Researcher: The target is an archaeal nucleotidyltransferase: MASNLLTRENEVFKAIRELLRNKLEFVVVGGYAVSGLARHRFSVDLDIVVEGKDLHLFEEVLSRLGFVKEIEKTGFDRVYSGRFVSYVKRVDNLPVTVDLLVDSLTCRSTRASWSYEYIRKNSVMAEVVGVESSVRCRVVKRELLIALKIHSGRKVDLRDIVFLAPGSKVKEVVKHSLRGDLKTLLTQVEEMLETLKKNTFIDSLKATFQVRGDTSREVNSAIRMLKAMKENLERRTKD

The starting minibinder is: QKFTFDDLVDFIVQFFIDDGGADDYDLNEIEAILYYHEDRFQVQLEQVGVTDYSELIIEVFKRLKARR

Predicted starting complex, target first:
């Protein structure tokens, strides 16, 4: 049952290795950054932050690997004029995606934006690990990744935060998070804290990360970090 | 009478409804969750004789999205 997930994961690692072989500069975010910093989960979407000046080179490499451009969006980032370009390859009718976050990463719900330069400055070399493959590449720092995922606010992001939270520096998470609409961000943090109480969330966490054991330590770390975030935001949004 | 592909899809869709409630899963999350629980579906998968695993995943995703 997992063979197609594995094949598509291997396509992502092939893409990363080819981008590195061509000396392209990028910062990994999203699910593969989680794998590099905390714990593996299957992901078939590679999310990378890149500079617009290099975009044509990324297109050349991805085209040679059989990826086809399917989406291009502009105009959503009012701070850095970032772009979103998505490339897709299909394996037995199921997609593998490479998403290029060009010049910035933007959260639509909170309107927060981080430039490529900011993300690059807050990145590290890490060993990104799959089931059969690994590659050493530049990955967004744990605390910035948590901040990006709090702003994003989806359940997949909260599951990732659970495994990123242990050992994270809360003051750095707060620092990276203080952008965009802070009242909206506070609402997202409150919703995340409520979601962490639900057994259905814990079940999905274990299933998506292939965890057979107890996750209470990681969940408790996330709760502590998000409570500290909530307290900081309450002070900053108080009239 | 026979346990069909369509019955298998309905069985799996009901599992997701019962287990996840209002969660809005991506296609790859459905794949990972099914992989995690595959021993629960082993008998049903064998009864249908599933040969196109991607077709099963796509159909489950479509029905879950439609129910929303």

Modeller: All structures and binding effects here are computed rather than measured.

Researcher: Is binding preserved, improved or reduced with valine in place of the binder's Glu31 and tyrosine in place of Ser54?

Modeller: Greatly reduced, by prediction. Glu31, in helix 2, touches target Leu5 and forms a salt bridge with Arg8; Ser54, in helix 3, hydrogen-bonds to target Asp92's backbone and touches Leu94. The variant cannot be placed reliably, so its contacts are unknown.

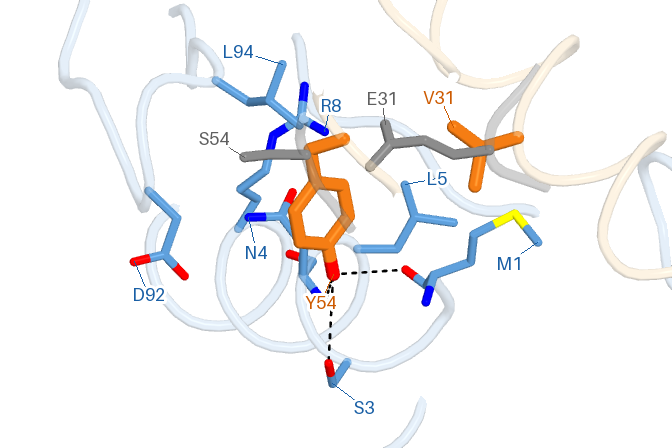
Tyr54 and Val31 near target Leu5, Arg8, Asp92 and Leu94, with old side chains gray, new ones orange and target residues blue. Dashes in these pictures mark polar contacts in a single prediction; a bond that most other predictions lack is treated as absent in the text.

Researcher: Might valine in place of Glu31 with lysine in place of Ser54 bind more poorly?

Modeller: Yes, much poorer binding is expected, again without a dependable pose. Both variants remove the charge facing target Arg8, a plausible shared cause.

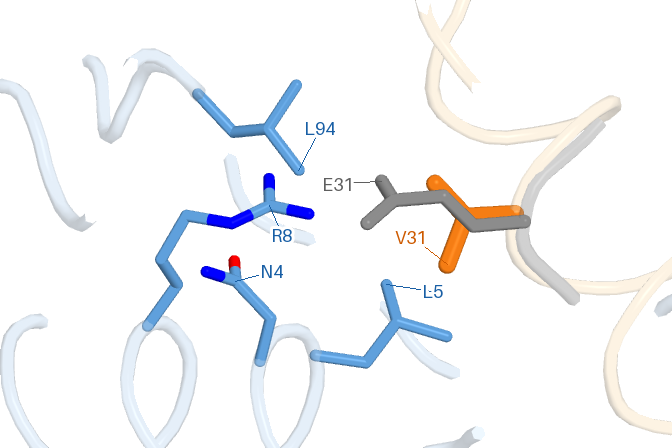
Val31, overlaid on the earlier pose, near target Leu5 and Arg8.

Researcher: Is lysine in place of Asp19, with glutamine in place of Ala32, expected to increase affinity?

Modeller: Yes, an increase is expected. In helix 1, Asp19 sits near the like charge of target Asp203, whereas Lys19 forms a salt bridge with it. In helix 2, Gln32 reaches target Leu5, Phe42 and Thr208, where alanine offers only a backbone hydrogen bond to Gln210. Either swap could help, and both enter the incumbent, the best design so far.

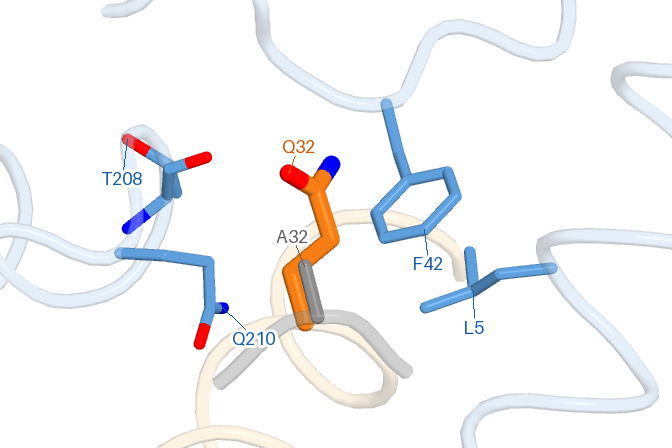
Gln32 among target Leu5, Phe42, Thr208 and Gln210.

Researcher: How does binding fare with asparagine in place of Asp24 and aspartate in place of Tyr36?

Modeller: Predicted binding falls sharply, and the pose is uncertain. Loop residue Asp24 pairs with target Lys155. Tyr36, in helix 2, lies against target Lys206, Ala207 and Gln210 through Arg212, hydrogen-bonding to Val211's backbone. A short carboxylate probably cannot cover that surface, though the neutralized loop residue may matter too.

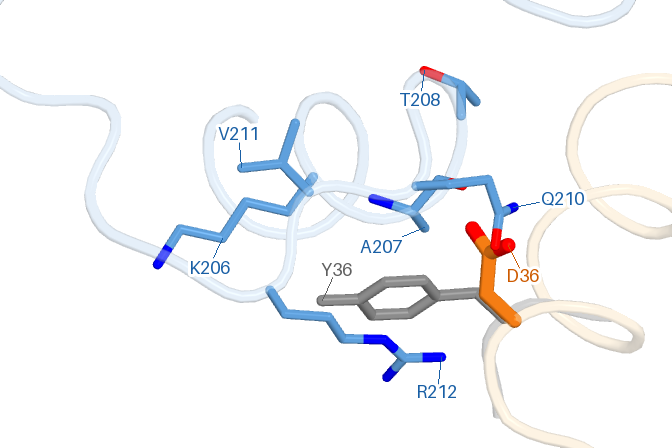
Asp36, overlaid on the earlier pose, near target Lys206, Ala207, Val211 and Arg212.

Researcher: Might valine in place of Glu31 and threonine in place of Tyr35 weaken binding?

Modeller: Yes, far weaker binding is expected. Val31 keeps target Leu5 but loses the Arg8 salt bridge. Tyr35, in helix 2, spans target Met1, Ala2, Leu5, Phe42 and Gln210; the smaller threonine retains only Ala2 and Leu5.

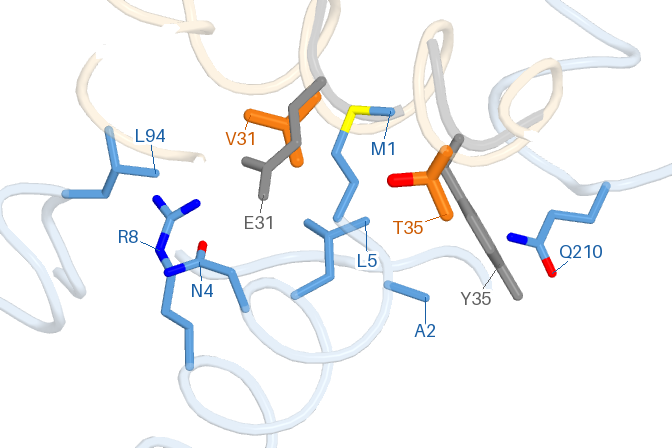
Thr35 and Val31 near target Met1, Ala2, Leu5 and Arg8.

Researcher: Should leucine in place of Gly20 and phenylalanine in place of Tyr25 raise affinity?

Modeller: Yes, a rise is predicted. Gly20, in helix 1, only grazes target Thr200, while leucine rests against Asp203 and Ser204. Phe25, in the loop, keeps tyrosine's contact with Ser204. The added buried surface may explain the gain, though neither swap is isolated. Both join the incumbent.

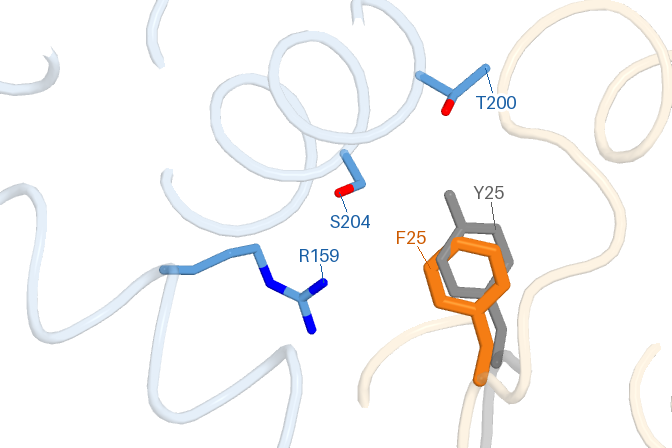
Phe25 near target Arg159, Thr200 and Ser204.

Researcher: Is binding preserved, improved or reduced with phenylalanine in place of both Tyr35 and Tyr53?

Modeller: Reduced, in the prediction. Phe35 loses target Met1 but keeps its other neighbors, and Phe53, in helix 3, still touches Met1. The missing hydroxyls may matter, although the contacts offer little explanation.

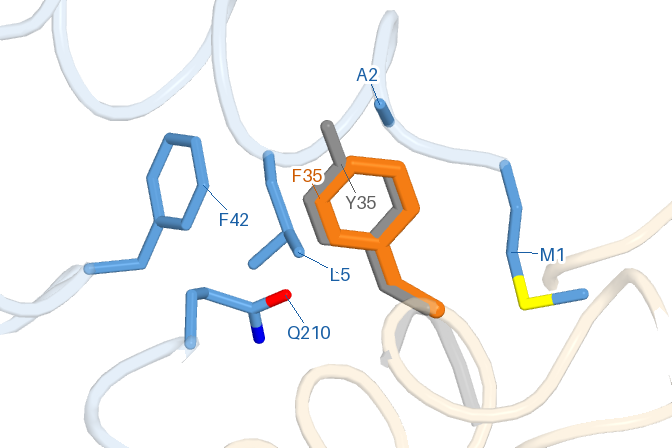
Phe35 among target Met1, Ala2, Leu5, Phe42 and Gln210.

Researcher: Might serine in place of Asn28 and lysine in place of Tyr35 bind more poorly?

Modeller: Yes, poorer binding is expected. Ser28, in helix 2, preserves the contact with target Val44, but Lys35 retains only Ala2. A flexible, charged chain seems a poor substitute for a ring on this largely nonpolar patch.

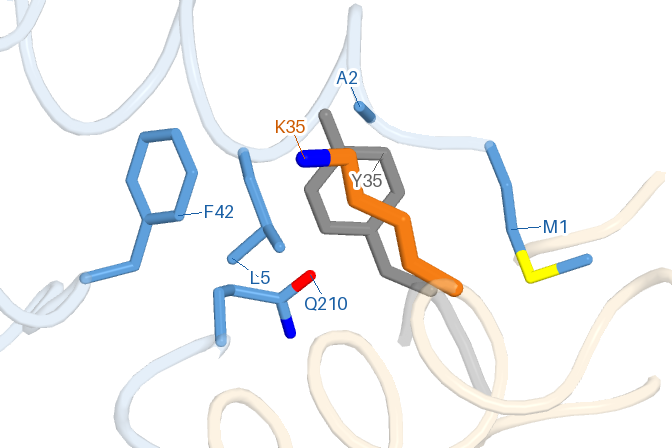
Lys35 near target Ala2, Leu5 and Phe42.

Researcher: Is serine in place of Tyr35, with tyrosine in place of Ile58, expected to increase affinity?

Modeller: No; a large decrease is expected. Ser35 merely brushes target Met1, Ala2 and Leu5. In helix 3, Ile58 meets target Leu94, whereas Tyr58 finds no lasting partner, and Ser54's hydrogen bond also disappears.

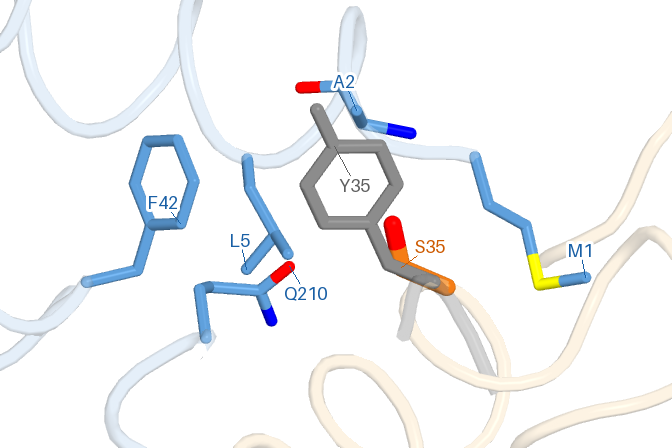
Ser35 near target Met1, Ala2 and Leu5.

Researcher: What happens to binding with methionine in place of Gln32 and phenylalanine in place of Glu38?

Modeller: It is predicted to drop steeply. In the incumbent, Gln32 hydrogen-bonds to target Phe42's backbone; methionine touches Phe42 without that bond. Phe38, in helix 2, keeps target Met1. The binder also loses Lys19's salt bridge and Tyr35's contact with Phe42, so the cost may be spread out.

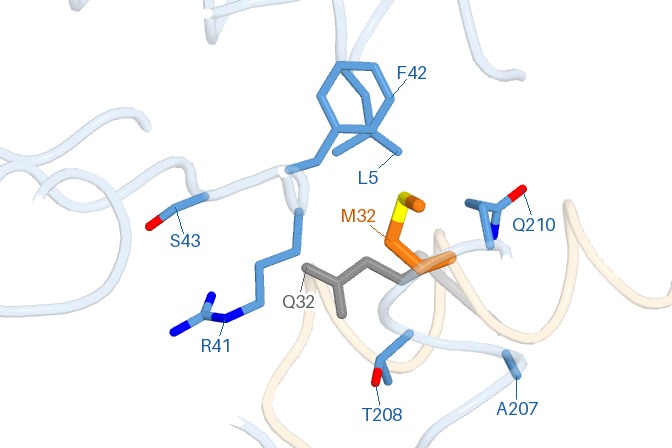
Met32 near target Phe42, Thr208 and Gln210.

Researcher: Might asparagine in place of Phe25 and alanine in place of Ile33 weaken binding?

Modeller: Yes, much weaker binding is expected, with no trustworthy placement. Phe25 covers target Ser204, and Ile33, in helix 2, covers Ala207 and Thr208. Shrinking both probably strips nonpolar surface from that target helix.

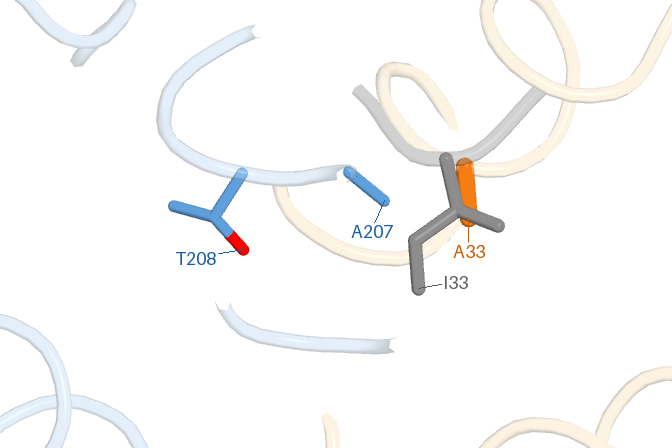
Ala33, overlaid on the earlier pose, beside target Ala207 and Thr208.

Researcher: Should valine in place of Gln32 and phenylalanine in place of Tyr53 raise affinity?

Modeller: No; little change is expected, and the incumbent stays. Val32 loses the bond to target Phe42 but gains Leu5 and keeps Thr208, while Phe53 keeps Met1. That hydrogen bond therefore seems dispensable, and the earlier double phenylalanine result points more toward position 35.

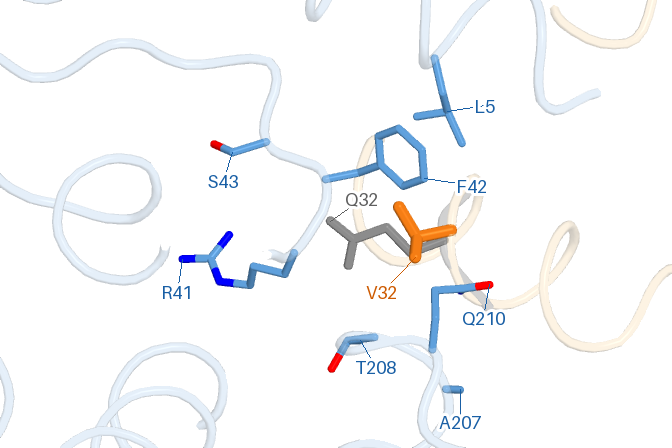
Val32 near target Leu5, Phe42 and Thr208.

Researcher: Is binding preserved, improved or reduced with arginine in place of Tyr35 and glutamine in place of Tyr53?

Modeller: Reduced, as modelled. Arg35 only skims target Phe42 and Gln210, and Gln53 lets go of Met1. Losing both rings apparently leaves the target's N-terminus poorly covered.

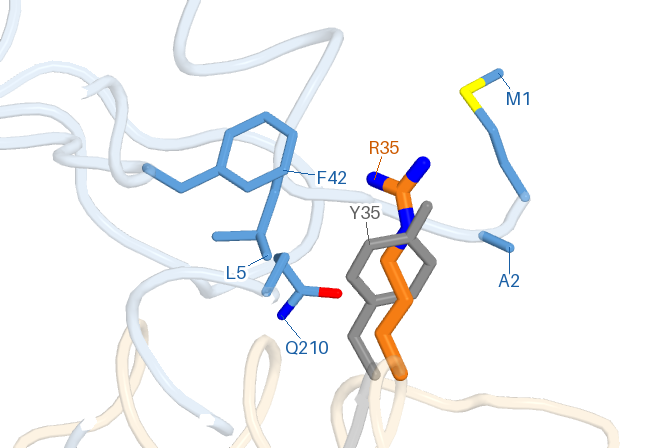
Arg35 near target Met1, Phe42 and Gln210.

Researcher: Might threonine in place of Gln32 and valine in place of Ile33 bind more poorly?

Modeller: Yes, far poorer binding is expected. Thr32 hardly reaches target Leu5, Phe42 or Thr208, and Val33 keeps Ala207 but loses Thr208. The binder shifts and Lys19's salt bridge breaks, perhaps because the shorter pair seats helix 2 differently.

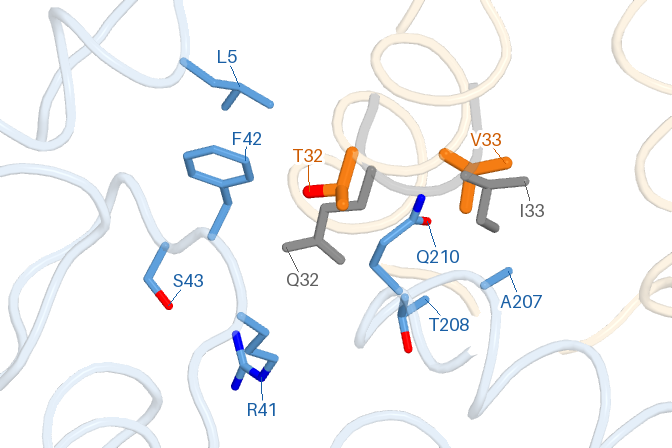
Thr32 and Val33 near target Phe42, Ala207 and Thr208.

Researcher: Is lysine in place of Glu31, with tyrosine in place of Ile58, expected to increase affinity?

Modeller: No; a large decrease is expected, and the pose is unresolved. Lysine would put a positive charge where glutamate pairs with target Arg8, and tyrosine may fit Leu94 less well than isoleucine.

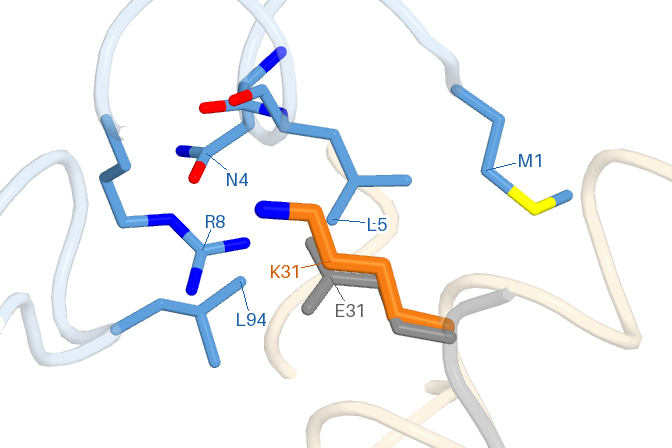
Lys31, overlaid on the earlier pose, near target Leu5 and Arg8.

Researcher: How does binding fare with valine in place of Gln32 and leucine in place of Tyr53?

Modeller: It is greatly reduced in the prediction. Leu53 touches target Met1 and Ser3, but Val32 retains only Leu5, and Lys19's salt bridge is gone. This differs from the tolerated Val32 variant only by leucine instead of phenylalanine, suggesting that a ring matters at 53, though its own contacts don't show why.

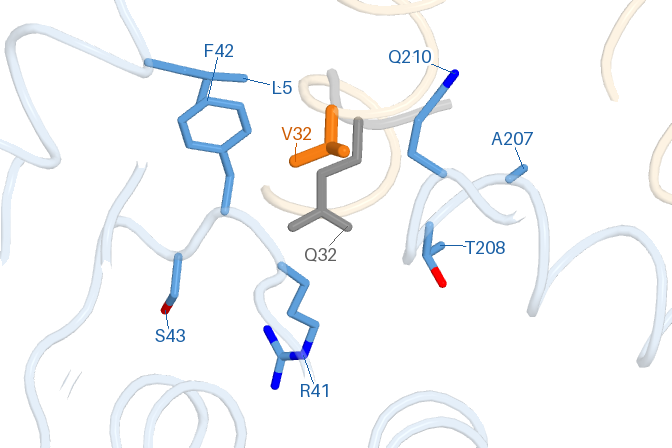
Val32 near target Leu5, Phe42 and Thr208.

Researcher: Might valine in place of Ile33 and lysine in place of Tyr36 weaken binding?

Modeller: Yes, much weaker binding is expected, without a credible pose. Valine has less reach toward target Thr208, while lysine removes Tyr36's ring and brings positive charge near target Lys206 and Arg212. Either could be responsible.

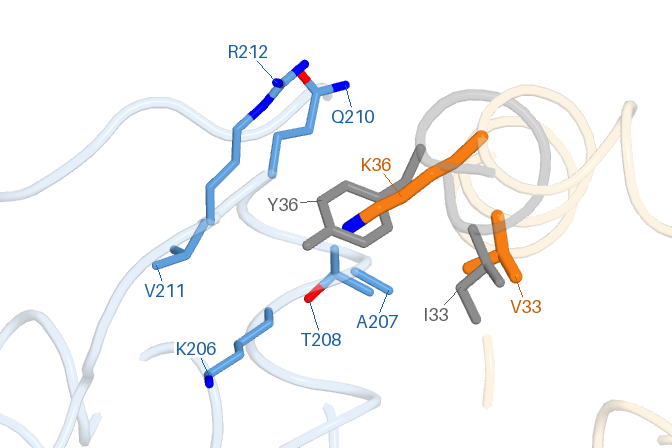
Lys36 and Val33, overlaid on the earlier pose, near target Lys206, Ala207, Thr208 and Arg212.

Researcher: Which design is best overall?

Modeller: The incumbent with Lys19, Leu20, Phe25 and Gln32, predicted to bind far better than the start, with a confidently modelled interface: QKFTFDDLVDFIVQFFIDKLGADDFDLNEIEQILYYHEDRFQVQLEQVGVTDYSELIIEVFKRLKARR

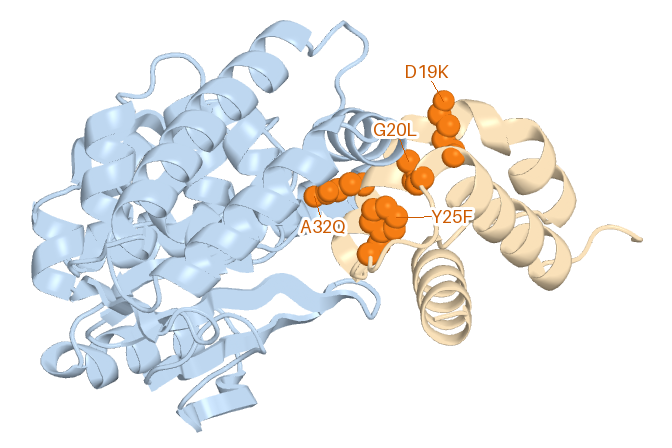
The final complex, target pale blue and binder pale orange, with side chains that differ from the start as orange spheres.

Researcher: What does this target want from a binder?

Modeller: Swaps came in pairs, so single-position preferences are inferences. The predictions favor an interface centered on helix 2: Glu31 opposite target Arg8, glutamine or possibly valine at 32, Ile33 against target Ala207 and Thr208, Tyr35 over the target's N-terminus and Phe42, and Tyr36 along target Lys206 to Arg212. Around that core, they favor Lys19 facing target Asp203, nonpolar bulk at 20 and 25 by target Ser204, an aromatic ring at 53 on target Met1, and Ser54 and Ile58 beside target Leu94. They disfavor removing or reversing the charge at 31, shrinking 33, replacing either helix 2 tyrosine, and enlarging 54 or 58.